# Reading a nanobody interface on a clan AA aspartic protease

The target is a clan AA aspartic protease from a Poribacteria bacterium: MWNTIMITGKIRDERVAIIEIEVLGLNQRAKIEATVDTGFTGYLTLPEFLIDYLSLPQIGTRHTIIAHGSAVLLELYLAKVIWHGKERDIEILQTDKQPLIGMSLLRGSRLKDPELLEIGLCQD

The starting binder is a nanobody of 116 residues: QVQLVESGGGLVRTGGSLRLSCAASGSISSIDKTKWYRQAPGLQREWIATIRSTGKRLYASSVEGRFTGSRENEETVYLYLNNLEPEDTAVYYCEVWDGEAPKAYWGQGTQVTVSS

In silico complex, binder last:
């Protein structure tokens, strides 16, 4: 019996897994929809408007490979998110696209019900 | 080494306008990104605008349509405050980034007071 705080989402257009995630900033918080992308190795990407709204501190930049193998320099920010009911410090990459959740955030979780898109905490 | 000065604040009546400036001096190469914040008495600091050297501009919903940012030159950015209301009363701050360094600089703030 799973008695941990479950993260739930939905599958849009039969192929896009979407999760609502709460991001905590300096004085503001926002619940946003993010697409699960197992090909993204980072934690979370956010558009600049949300980063500014949340007043997230910049901690550097990171070279990132994007479409067609091109490398770009992306701004790197720090945020807290609510993940399995608890605050977790993570890195944010700034992009102008739909927010993505990557493998660094998903590590330590497992898909418990693929039809309902339920993600539980691994208790090993 | 880098000095940031916000200016242009003051007392203005409801419906009035002000132009705030954020000017850098010293060893800054060029202002790349400027963020404007405000803090009213008893409230938390609030982000209100971002101006990039590329011309990109973002505004908080509380000020969109009334405030306009512009980049004057490599060392100065303006924020035009229009249709001011008493709730816009706050100390306004700018935070700037040098395009050559990942370091932010802050100013001391400029007071804006909007009377009825």
């Amino acid at each position: 019996m799973w008695n941990t705080i479950m993260i739930t989402g939905k599958i849009r257009d039969e192929r896009v897994a979407i999760i609502e995630i709460e991001v905590l900033g300096l004085n503001q918080r926002a619940k946003i929809e993010a697409t699960v992308d197992t090909g993204f190795t980072g934690y979370l990407t956010l558009p600049e408007f949300l980063i500014d709204y949340l007043s997230l501190p910049q901690i550097g930049t990171r070279h990132t490979i994007i479409a067609h193998g091109s490398a770009v320099l992306l701004e790197l920010y720090l945020a807290k998110v609510i993940w399995h009911g608890k605050e977790r410090d993570i890195e944010i990459l700034q992009t102008d696209k739909q927010p993505l959740i990557g493998m660094s955030l998903l590590r330590g979780s497992r898909l418990k019900d693929p039809e309902l898109l339920e993600i539980g905490l691994c208790q090993d | 080494q880098v000095q940031l000065v916000e200016s242009g604040g003051g007392l203005v009546r409801t419906g009035g306008s002000l132009r705030l400036s954020c000017a850098a001096s010293g060893s800054i190469s060029s202002i790349d990104k400027t963020k404007w914040y405000r803090q009213a008495p008893g409230l938390q600091r609030e982000w209100i605008a971002t101006i990039r050297s590329t011309g990109k501009r973002l505004y908080a919903s509380s000020v969109e349509g009334r405030f306009t940012g512009s980049r004057e030159n490599e060392e100065t950015v303006y924020l035009y405050l229009n249709n001011l209301e008493p709730e816009d009363t706050a100390v306004y701050y700018c935070e700037v980034w040098d395009g050559e360094a990942p370091k932010a600089y802050w100013g001391q703030g400029t007071q804006v007071t909007v009377s009825s």

The site spans a helical patch of the target (E48, F49, D52, Y53), nearby strands (I59, G60, T61, E75, Y77, Q94) and loop residues including N27, Q58 and D96. Numbering runs sequentially along each chain, with no antibody scheme. All structures and binding effects here are computed, and none is a laboratory measurement.

Each mutant is built on the best design so far, called the template, and compared with it.

## The helix contacts and CDR3

How does binding shift, if at all, with the binder substitutions K35Y and T50K?

Prediction: It shifts sharply downward. In the template, the binder's K35 forms a salt bridge with target D52, and its T50 hydrogen-bonds to the same residue. The mutant cannot be placed reliably on the target. Disruption around D52 is a plausible cause, but the blame cannot be divided between the substitutions. Neither is kept.

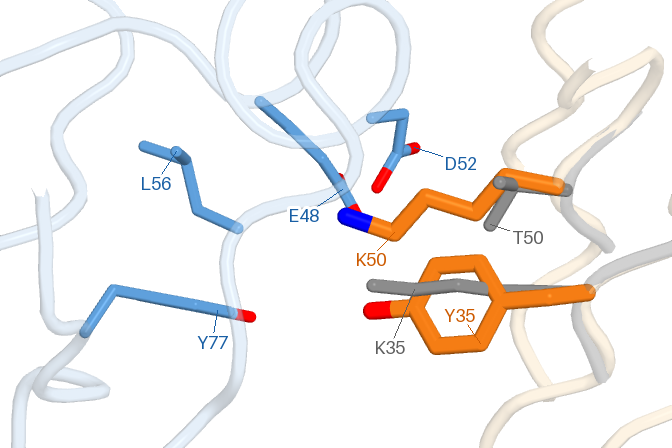
K35Y and T50K laid onto the template's pose, with old side chains in gray, new ones in orange, and target E48, D52, L56 and Y77 in blue. Each close-up shows one of several predicted models, with close polar atoms joined by dashes; the discussion ignores those that don't recur across predictions.

With A101R and A104S, does the binder become less sticky toward the target?

Prediction: No, it becomes stickier. Neither CDR3 position holds a steady contact with the target before or after, so the contacts do not explain the gain or say which substitution matters. Both go into the template.

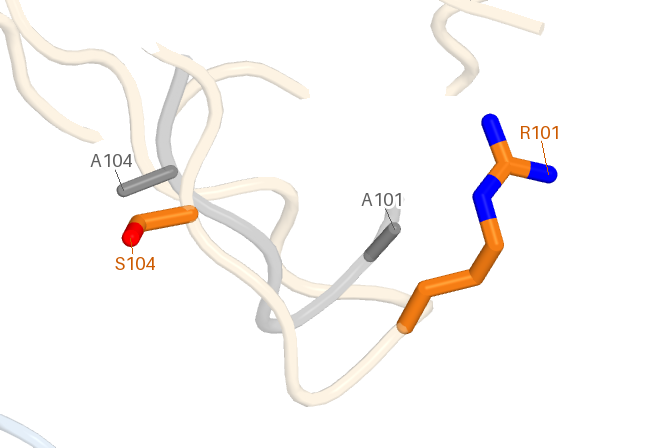
A101R and A104S, with no target residue close enough to draw.

Does L58H help or hurt?

Prediction: It hurts. Binder L58, in CDR2, rests against target E48 and F49. Histidine keeps those neighbors and adds a hydrogen bond to target D52, but the binder's framework residue W47 loses its contact with F49. The new polar bond may be poor compensation for disturbed hydrophobic packing. Leucine stays.

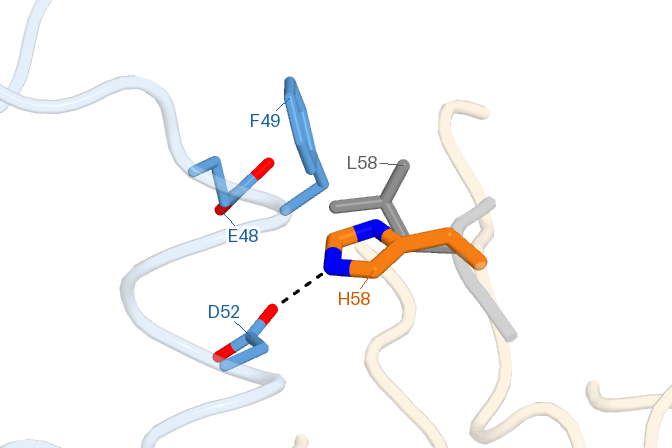
L58H beside target E48, F49 and D52.

## CDR1 and the surface around target Q58

Which way, if any, does binding move with D32G?

Prediction: It hardly moves. Binder D32, in CDR1, sits near the similarly negative target E75. Glycine removes that pairing, and binder P102 gains a contact with target G60. Any relief from repulsion may be small, or offset by glycine's flexibility. The template keeps D32.

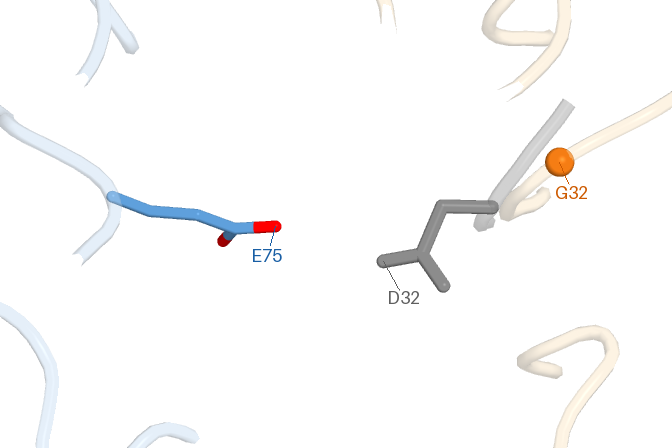
D32G near target E75.

Does W97M make the binder less sticky?

Prediction: Yes, less sticky. Binder W97, in CDR3, lies against target Q58, which methionine only grazes. Binder K33 also loses its hydrogen bond to Q58, and binder R52 its packing against target E48. The broad, rigid ring may steady this region better than a flexible chain can, and W97 is retained.

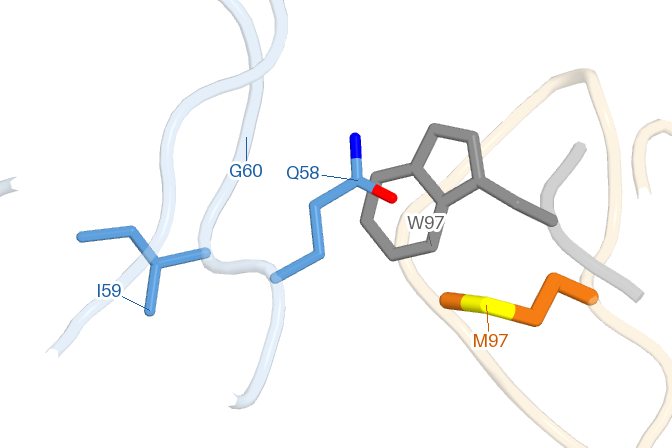
W97M alongside target Q58, I59 and G60.

Is K33H a help or a hindrance?

Prediction: A major hindrance. Binder K33, in CDR1, hydrogen-bonds to target Q58 and Y77 and forms a salt bridge with E75. With histidine, no dependable binding arrangement emerges. Being shorter and mostly uncharged at neutral pH, histidine probably cannot serve the same partners. Lysine stays.

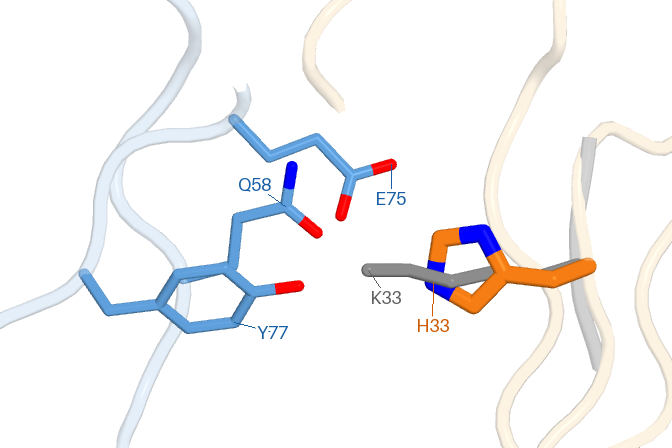
K33H laid onto the template's pose, with target Q58, E75 and Y77.

## The target's acidic patch

How does binding respond to K35D together with W97F?

Prediction: It falls steeply. The template's K35 pairs with target D52 and its W97 leans on target Q58, while the mutant's placement is too uncertain to assign contacts. Aspartate would put a negative charge near D52, and phenylalanine would offer a smaller packing surface. Either could contribute, and both are dropped.

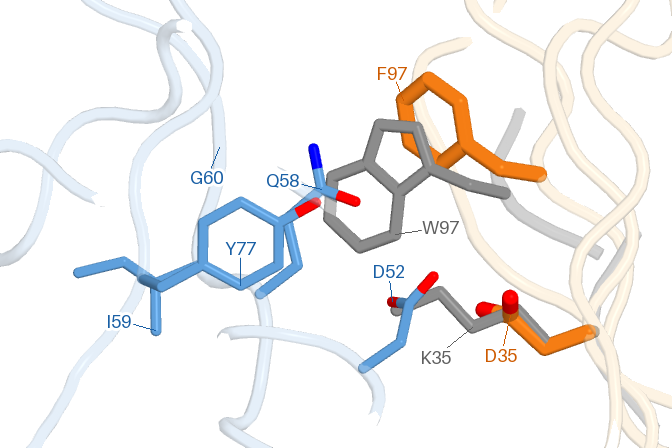
K35D and W97F laid onto the template's pose, with target D52, Q58, I59, G60 and Y77.

Is the binder less sticky with R52A?

Prediction: Yes, far less. Binder R52, in CDR2, forms salt bridges with target E48 and E75. Alanine has neither the reach nor the charge to link these acids, which likely explains why the mutant finds no convincing fit. The template keeps arginine.

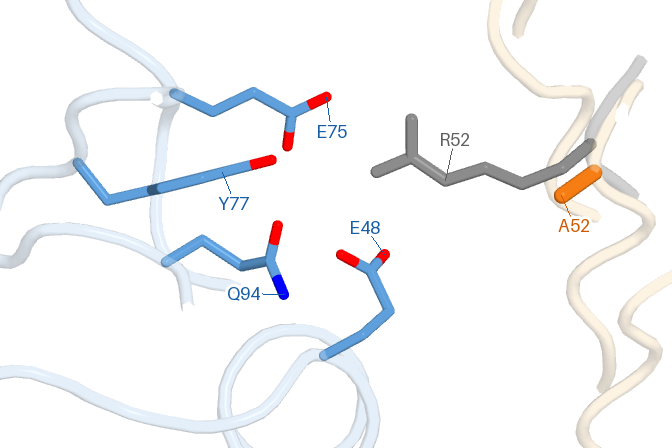
R52A with target E48, E75, Y77 and Q94.

Do K33R and L58Y together help or hurt?

Prediction: They hurt. Arginine at binder position 33 keeps the hydrogen bond to target Q58 but loses lysine's links to Y77 and E75, suggesting that positive charge alone is not enough. Tyrosine at binder position 58 touches target E48 but no longer F49. Elsewhere, binder W47 parts from target F49 and Y53, and binder K56 loses its salt bridge to E48. The effects cannot be separated here, and neither substitution is kept.

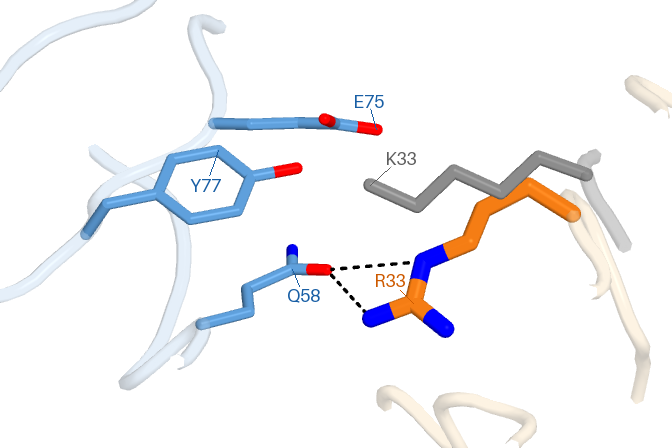
K33R with target Q58, E75 and Y77.

What shift in binding, if any, comes with K33V and Y59Q?

Prediction: A large downward one. The mutant has no trustworthy position on the target. Valine cannot reproduce lysine's polar bonds to target Q58, Y77 and E75, whereas binder Y59, in CDR2, only brushes target F49 to begin with. That makes K33V the likelier culprit, though the pair does not prove it. The template is unchanged.

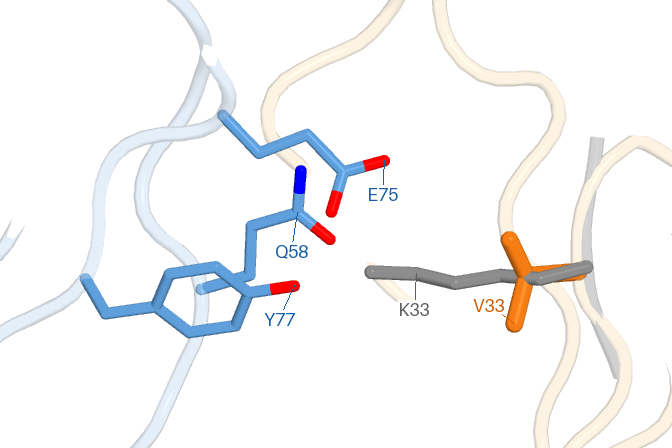
K33V laid onto the template's pose, with target Q58, E75 and Y77.

## CDR3 beside the target strand

With P102E, does the binder lose stickiness?

Prediction: No, it gains stickiness. Proline at this CDR3 position has no steady target contact, while glutamate just reaches target G60 and T61. Such light contact explains little, although replacing proline may let the loop settle differently. E102 joins R101 and S104 in the template.

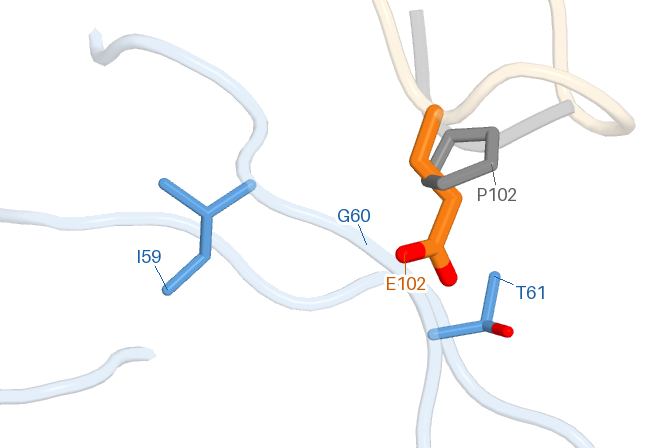
P102E near target I59, G60 and T61.

## CDR2 and its acidic partners

Does T50I work for the binder or against it?

Prediction: Strongly against it. Binder T50 hydrogen-bonds to target D52, whereas isoleucine, lacking a hydroxyl, merely presses against it. The salt bridges from binder K35 to D52 and from binder K33 to target E75 disappear, as does binder Q44's contact with target N27.

New contacts form, from binder K35 to the backbone of target L56 and from binder Y37 and E46 to target L26 and N27 respectively, but apparently do not compensate. The hydroxyl seems to support a wider polar network, and T50 stays.

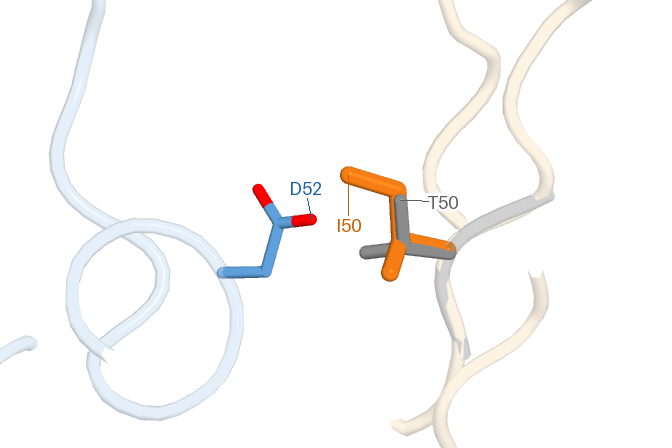
T50I beside target D52, with the old binder laid onto the new pose.

Where does R52Y take binding?

Prediction: Far downward. Tyrosine touches target E48 and hydrogen-bonds to it, but arginine's salt bridges to E48 and E75 are gone. Binder K33 and K35 now pair with E48, while binder K56 lets go of it and K33 loses target Q58. Taken with R52A, this suggests that the position needs positive charge as well as reach. Arginine remains.

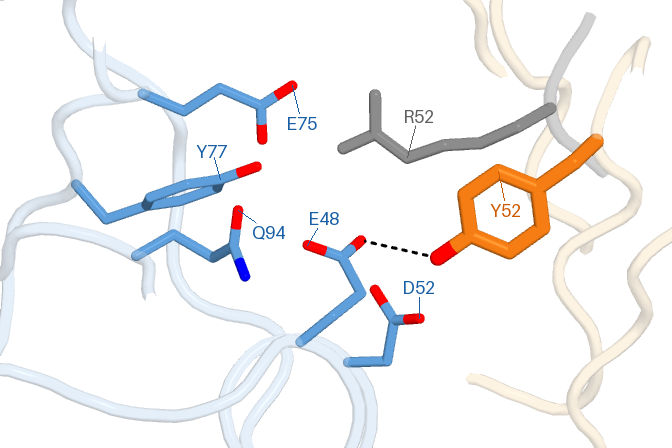
R52Y among target E48, D52, E75, Y77 and Q94.

Does K56R leave the binder less sticky?

Prediction: No, about equally sticky. Lysine and arginine at this CDR2 position both form salt bridges with target E48 and D96, so charge appears to matter more here than exact shape. With no clear gain, the template keeps K56.

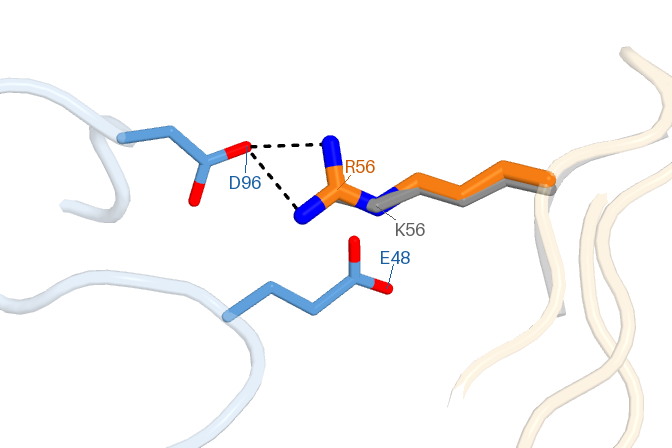
K56R with target E48 and D96.

## Around target G60 and F49

Does E102I help or hurt?

Prediction: It hurts. Glutamate skims target G60 and T61, and isoleucine skims I59 and G60 instead, while binder W97 loses its packing against G60. Since glutamate outperforms both proline and isoleucine, a polar side chain may suit this lightly engaged position, perhaps by helping the loop seat W97. E102 stays.

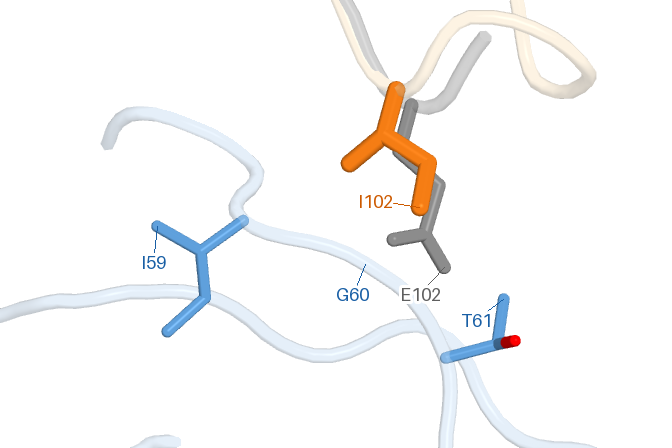
E102I near target I59, G60 and T61.

How does binding change, if at all, with T50I and Y59T?

Prediction: It goes down. Isoleucine again trades the hydrogen bond to target D52 for packing, and binder position 59 loses its faint touch on target F49. As before, binder K33 and K35 lose their salt bridges and Q44 leaves target N27, while new contacts form with target L26, N27 and L56. The predicted loss is smaller than with T50I alone, so Y59T may soften it, though the contacts do not show how. Neither is adopted.

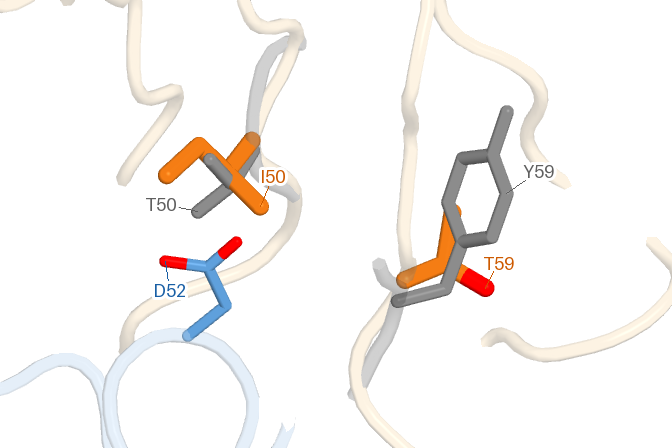
The T50I and Y59T mutant with target D52, the old binder laid onto the new pose.

With L58Y alone, does the binder become less sticky?

Prediction: Yes, less sticky. Tyrosine keeps leucine's contact with target E48 but gives up F49, and binder K56 loses its salt bridge to E48. The same losses appear in the earlier pairing with K33R, so L58Y is enough to produce them. Both rings tried here seem to fit less well than leucine, which stays.

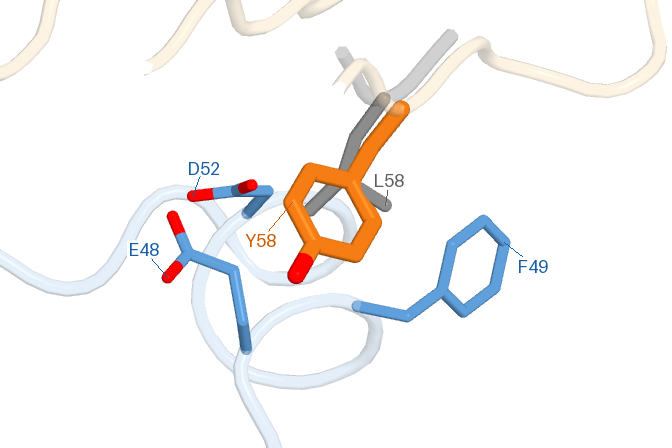
L58Y beside target E48, F49 and D52.

## The whole interface

The best design carries A101R, A104S and P102E: QVQLVESGGGLVRTGGSLRLSCAASGSISSIDKTKWYRQAPGLQREWIATIRSTGKRLYASSVEGRFTGSRENEETVYLYLNNLEPEDTAVYYCEVWDGEREKSYWGQGTQVTVSS

It is predicted to bind far better than the starting nanobody, and its interface is modelled with confidence.

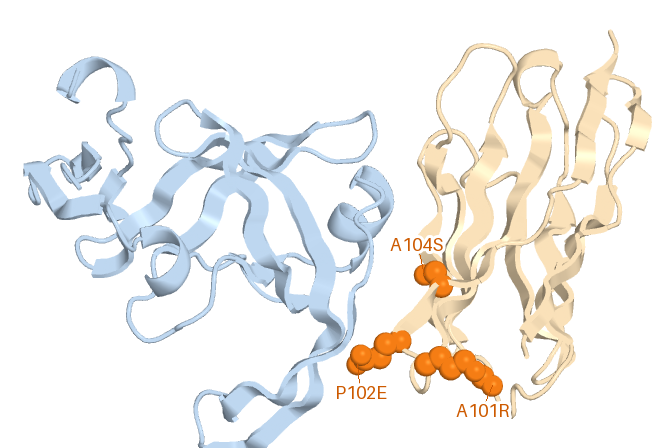
The final complex, with the target in pale blue, the binder in pale orange, and side chains that differ from the start as orange spheres.

The predictions favor a binder that meets this acidic site with well-placed positive charges: K33 for target E75 and its neighbors Q58 and Y77, K35 for target D52, and R52 for target E48 and E75. Binder position 56 accepts lysine or arginine opposite target E48 and D96, and position 50 does best with threonine's hydroxyl facing D52.

For packing, they favor binder W47 and L58 against target F49, and binder W97 along target Q58, I59 and G60. In CDR3 they prefer glutamate at 102 and the R101 and S104 pair, although these make little or no direct contact.

They argue against stripping charge from the central contacts, making binder position 50 hydrophobic, putting histidine or tyrosine at 58, or trading W97 for methionine. The computed gains come from keeping that network intact and adjusting the CDR3 residues at its edge.